# Side-chain swaps in a nanobody against ribosomal protein uL30

Target, bacterial large ribosomal subunit protein uL30: MSEERRQDPVRKIRVQYYRSAIGRSKHQKRIIRSMGFTKLNQIIEQPDTPAIRGAIAKVPHLLRIVE

Starting nanobody: QVQLVESGGGMVQPGGSLRLSCAASGFNFNIGQMSWVRRAPGKGPEWVSTILLDVDLISYADSVKGRFTISRDNAKNTLYLQMNSLKPEDTALYYCARFAFSPNGSLDIHWGQGTQVTVSS

In silico complex, binder last:
Amino acid sequence: MSEERRQDPVRKIRVQYYRSAIGRSKHQKRIIRSMGFTKLNQIIEQPDTPAIRGAIAKVPHLLRIVE
Amino acid sequence: QVQLVESGGGMVQPGGSLRLSCAASGFNFNIGQMSWVRRAPGKGPEWVSTILLDVDLISYADSVKGRFTISRDNAKNTLYLQMNSLKPEDTALYYCARFAFSPNGSLDIHWGQGTQVTVSS
């Protein structure tokens, strides 16, 4: 009865805000903010979705996936 | 607390349209991440669409791309899923999901109870 709960479709990735967005475009700063980051070097779990991966790909110089 | 209430489901014929609504409360609707997820009978959950609210960055599963449109109305704290050209394989219980972040960086997911969509002749 609970097999899909074991295979929870909400795969998670850990993302780090590893470089400051100071001096970057307003759009790039909004991406950082939308993903919940409030301070440099913070690591936040994100859902592994195309939107999240696309957001990371837009700012690869600021965000990275960590394990 | 976070509350998500889905509505707008029903029975339609193939080729028909429905608009699902997700009335949200208990959080800042201007920021963060929300998704539509569906669960067909006897199958696991499938991500349908995701929106990053602050930047309106949107994605769709390939199976619904071009037929479904996610949108929102911030004044009403409501997320929508416009579903066009519906197919029998779109039959599922559709959930709205909100992603929240704890101070330690953990991800919490809040689910509504779902609204049923049935596509059949």
């Amino acid at each position: 009865m609970s097999e899909e709960r074991r295979q929870d479709p909400v795969r998670k990735i850990r993302v780090q805000y590893y470089r400051s967005a100071i001096g970057r475009s307003k759009h790039q700063k909004r991406i950082i903010r939308s993903m919940g980051f409030t301070k440099l070097n913070q690591i936040i779990e994100q859902p592994d979705t195309p939107a999240i991966r696309g957001a990371i790909a837009k700012v690869p110089h600021l965000l990275r996936i960590v394990e | 607390q976070v509350q998500l209430v889905e509505s707008g489901g029903g029975m339609v014929q193939p080729g028909g349209s429905l608009r699902l609504s997700c009335a949200a409360s208990g959080f800042n609707f201007n920021i963060g991440q929300m998704s539509w997820v569906r669960r067909a009978p006897g199958k696991g959950p499938e991500w349908v669409s995701t929106i990053l609210l602050d930047v309106d960055l949107i994605s769709y599963a390939d199976s619904v791309k071009g037929r479904f449109t996610i949108s929102r109305d911030n004044a009403k704290n409501t997320l929508y899923l416009q579903m066009n050209s519906l197919k029998p394989e779109d039959t599922a219980l559709y959930y709205c999901a909100r992603f929240a972040f704890s101070p330690n960086g953990s991800l919490d997911i809040h689910w509504g109870q779902g609204t049923q969509v049935t596509v059949s002749s």

The site spanned target helices around R30 and A51, a strand from I44 to P47, and the N-terminal stretch. The nanobody's CDR2 lay against the helices, CDR3 followed the strand, and the framework met target E4, P9 and V10. Numbering is sequential along each chain, not by an antibody scheme.

All structures and outcomes were computed, and none was measured. Each candidate was built on the template, meaning the best design so far, and compared with it.

## Q to M at position 33, L to S at 57, I to F at 109

In this variant, predicted recognition of the target was poorer than in the template. In the template, CDR1's Q33 hydrogen-bonded to target Q46, CDR2's L57 rested on target A55 and K58, and CDR3's I109 had no stable partner. The candidate could not be placed reliably, so its contacts offered no explanation.

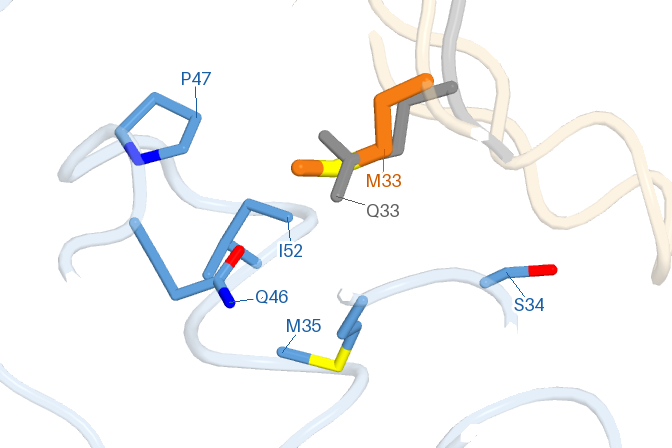
Q to M at position 33, old side chain gray and new orange, with target S34, M35, Q46, P47 and I52 in blue. These views use one predicted model apiece and draw its polar contacts as dashes; the text follows the consensus of the predictions, so the two can differ.

## L to F at position 52, G to R at 105

Judged against the template, these swaps conferred about the same predicted binding. The ring extended position 52's reach from target I52 to A51 and A55. Binder R105 kept glycine's backbone hydrogen bond to target E45 and touched I44. Packing lost at binder Q33 and W47 may have offset these gains.

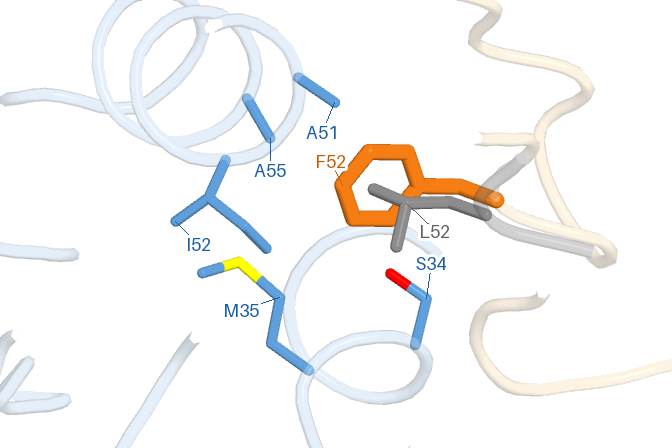
L to F at position 52, with target A51, I52 and A55.

## G to S at position 32, F to I at 101

The prediction for this pair read: probably a neutral change. Position 32 in CDR1 went from grazing target S34 to having no steady partner. In CDR3, F101 had covered target M35, G36, I44 and Q46, whereas isoleucine met only I44, suggesting that the ring's wider coverage was dispensable.

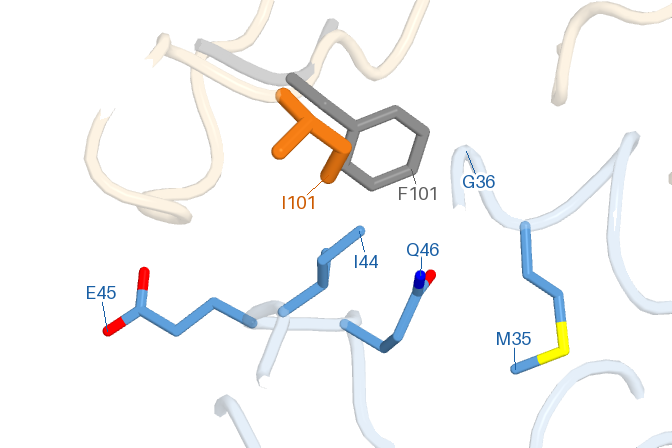
F to I at position 101, with target M35, G36, I44 and Q46.

## F to Y at position 99, F to I at 101, L to G at 107

Under these CDR3 swaps, the modelled interaction was essentially unaffected. Glycine gave up leucine's packing on target K12, E45, Q46 and P47, while position 99 spread from P47 alone to all four and hydrogen-bonded to the E45 backbone. Tyrosine apparently filled the vacated space. Binder I101 again met only target I44.

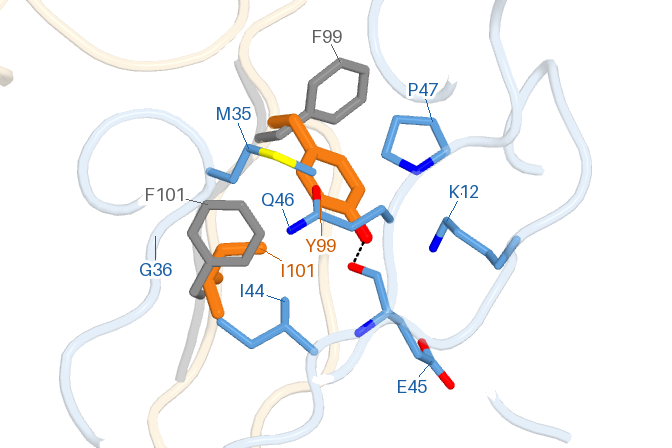
F to I at position 101 and F to Y at 99, with target K12 and I44 to P47.

## D to W at position 54, G to D at 105

This candidate was predicted to bind about as strongly as the template. Binder D54's salt bridges to target R30 and R33 gave way to tryptophan packing on both, plausibly an even trade, since arginine pairs well with rings as well as acids. Binder D105 retained the backbone bond to target E45.

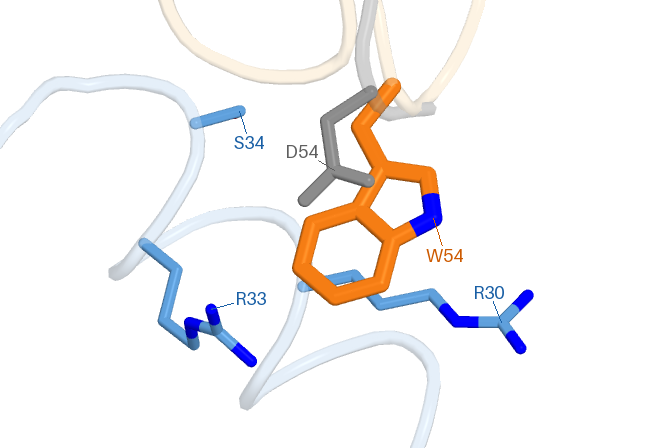
D to W at position 54, with target R30, R33 and S34.

## L to A at position 52, G to I at 105

Computed recognition was poorer in this variant, and no dependable pose emerged. Alanine may have been too short to replace binder L52 against target I52, or branched isoleucine may have strained position 105's backbone pairing with target E45. Neither swap was tested alone.

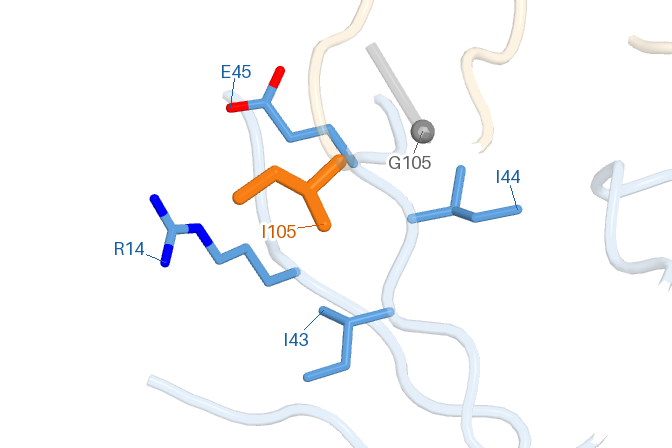
G to I at position 105, with target R14, I43, I44 and E45.

## F to Y at position 99

Against the template, this single swap conferred improved predicted binding and was carried forward. Both rings lay on target P47, so the contacts did not explain the gain. The added hydroxyl may have suited a partly exposed spot while preserving the ring's fit against proline.

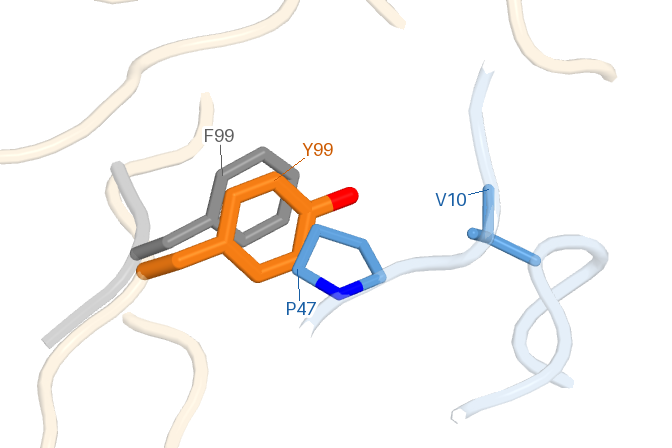
F to Y at position 99, with target V10 and P47.

## I to H at position 31, L to R at 57

The prediction marked this candidate as probably a better binder, and it became the template. Binder I31 had only brushed target R33 and S34; histidine packed against R33 and hydrogen-bonded to it. Position 57 shifted from target A55 and K58 to A51, G54 and A55. Arginine's long stem plausibly suited these small helix residues, despite the like charge of K58 nearby. Binder Q33 also gained a bond to the target S34 backbone.

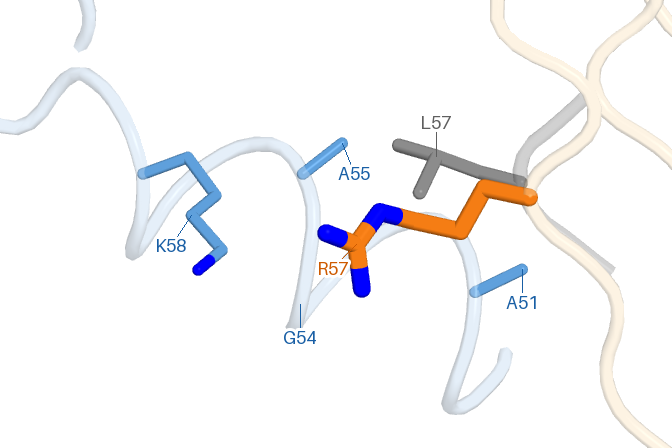
L to R at position 57, with target A51, G54, A55 and K58.

## D to L at position 54, V to I at 55

With these CDR2 swaps, interaction was predicted to be favoured, and both were kept. Leucine retained aspartate's packing on target R30 and S34 without its salt bridge to R33. Position 55 moved from target H27, R30 and I31 to R30, I31 and S34. The newly gained hydrogen bonds from binder H31 and Q33 disappeared, suggesting that nonpolar fit on this helix outweighed several polar links.

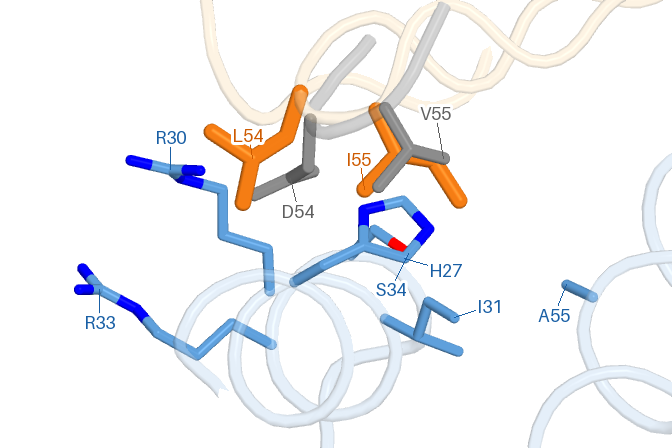
V to I at position 55 and D to L at 54, with target H27, R30, I31, R33 and S34.

## Q to M at position 33, L to W at 107

This variant was expected to bind far less strongly. Methionine still touched target P47 and I52 but could not make glutamine's hydrogen bond to Q46. Tryptophan reached target M35 and bonded to Q46, abandoning leucine's contacts with K12, E45 and P47, while binder F101 lost target I44 and Q46. The missing amide, crowding in CDR3, or both could have been responsible.

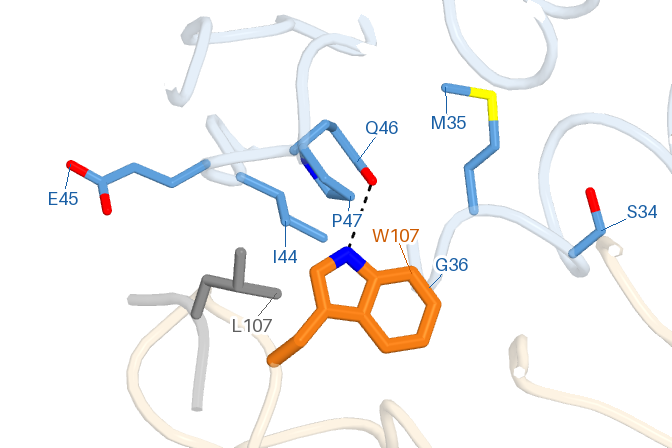
L to W at position 107, with target M35 and I44 to P47.

## F to V at position 101, L to G at 107, I to Y at 109

Relative to the template, these swaps improved modelled binding, and all three were carried forward. Valine kept only target I44 from phenylalanine's broad patch. Glycine shed leucine's packing, but its backbone bonded to target K12 as well as E45. Position 109 moved from target D8 to P9, a natural partner for a ring. Binder Y99 gained packing and a hydrogen bond at target E45, again suggesting that smaller neighbours gave it room.

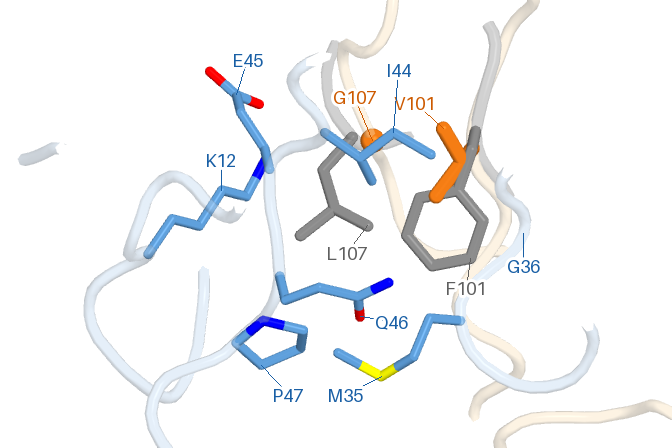
F to V at position 101 and L to G at 107, with target K12, M35 and I44 to P47.

## L to K at position 52, Y to G at 99

The computed verdict was a much worse binder, with no trustworthy pose. Lysine put a charge where leucine had met nonpolar target A51 and I52, and glycine removed the ring spanning target K12 and E45 to P47. Either could have disrupted the interface.

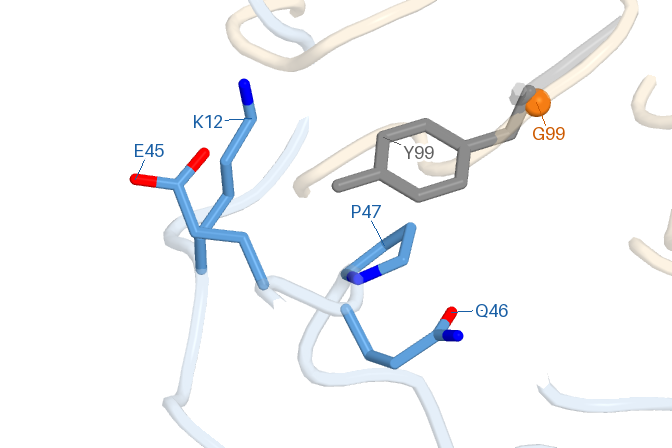
Y to G at position 99, the variant overlaid on the template's pose, with target K12, E45, Q46 and P47.

## I to G at position 55

Under this swap, the predicted interaction was strongly disfavoured. Isoleucine had nestled against target R30, I31 and S34, whereas glycine held no lasting contact. Binder L54 also lost target S34, and framework R39 lost its bond to the target E4 backbone. As the only swap, it pointed to I55 as a hydrophobic anchor, though added loop flexibility may have contributed.

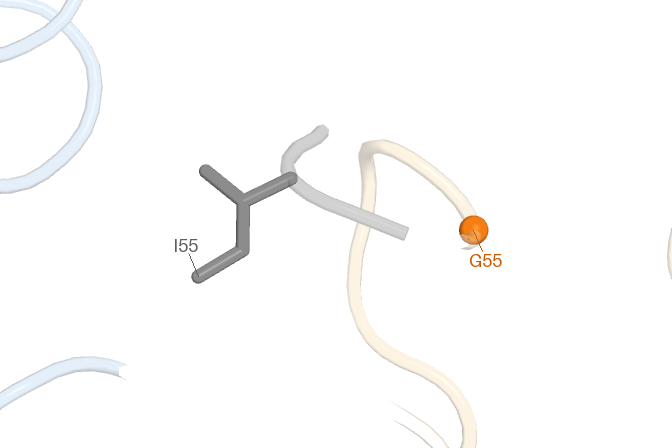
I to G at position 55, with the template overlaid on the candidate's pose.

## R to L at position 57, S to F at 59

This candidate was predicted to bind much less strongly. Leucine returned to target A55 and K58, giving up A51 and G54. Phenylalanine kept serine's packing on target P50 and A51 but lacked the hydroxyl that had bonded to the A51 backbone. Binder Q33, V37 and R39 also lost contacts, so the bulkier ring may have displaced the nanobody.

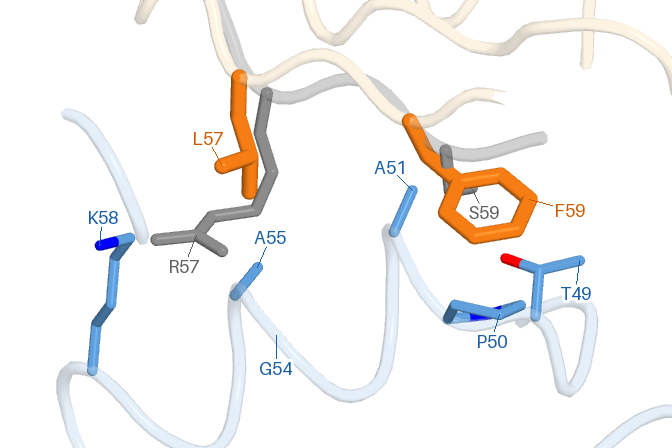
R to L at position 57 and S to F at 59, with target P50, A51, G54, A55 and K58.

## L to M at position 52, Y to L at 99

In this variant, modelled recognition was far poorer than in the template. Methionine added target M35 and A55 to position 52's contacts. Binder L99 still reached target K12, Q46 and P47 but lost tyrosine's packing and hydrogen bond at E45. Wider contact in CDR2 apparently could not replace the tyrosine, though methionine might itself have fitted badly.

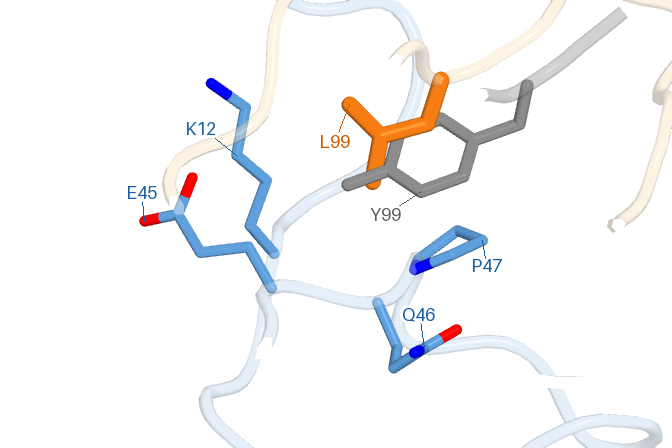
Y to L at position 99, with target K12, E45, Q46 and P47.

## L to S at position 54, Y to V at 99

Compared with the template, this pair conferred greatly diminished predicted binding. Serine added a hydrogen bond to the target R30 backbone but lost leucine's packing on R30 and R33. Valine retained only target P47 from tyrosine's patch. Both side chains were probably too short to cover these surfaces.

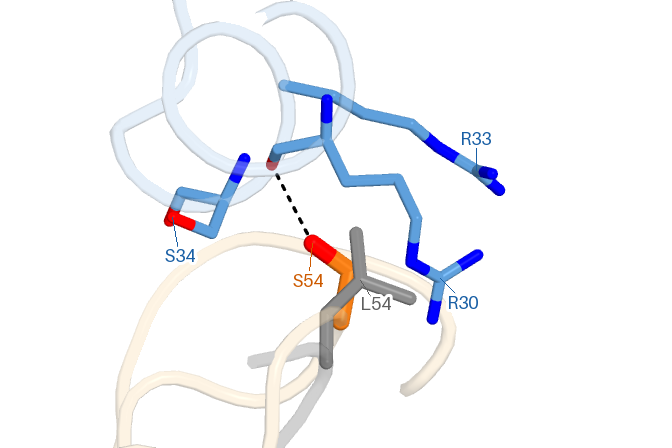
L to S at position 54, with target R30, R33 and S34.

## The final design and the target's preferences

The best design overall was the template formed by the swaps at 101, 107 and 109: QVQLVESGGGMVQPGGSLRLSCAASGFNFNHGQMSWVRRAPGKGPEWVSTILLLIDRISYADSVKGRFTISRDNAKNTLYLQMNSLKPEDTALYYCARYAVSPNGSGDYHWGQGTQVTVSS

It carried H31, L54, I55, R57, Y99, V101, G107 and Y109. Its interface was modelled with confidence, and its predicted binding was far better than the starting nanobody's.

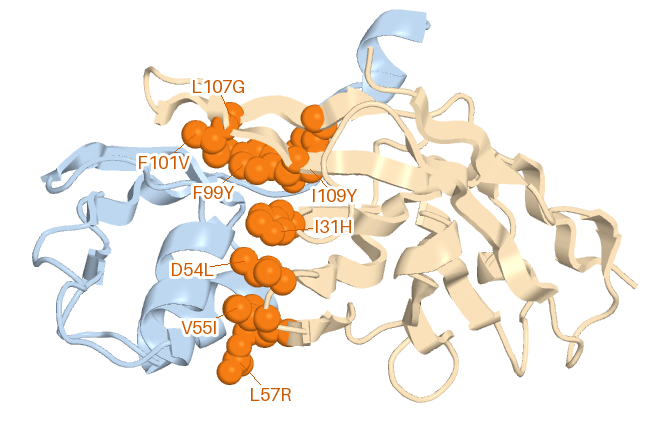
The final complex, target pale blue and binder pale orange, with side chains changed from the start as orange spheres.

Against the target helices, the predictions favoured nonpolar binder residues L52, L54 and I55, alongside long R57 and small, hydrogen-bonding S59. Along the strand, they favoured binder Y99 with compact neighbours V101 and G107, backbone bonds from 105 and 107, and Q33's amide facing target Q46. Binder Y109 and the framework covered target P9.

Only Y99 and I55 were supported by single swaps, and stripping the side chain from 55 was very costly. Combined swaps argued more tentatively against losing the ring at 99, placing alanine or a charge at 52, putting methionine at 33, or adding bulky aromatics at 59 or 107.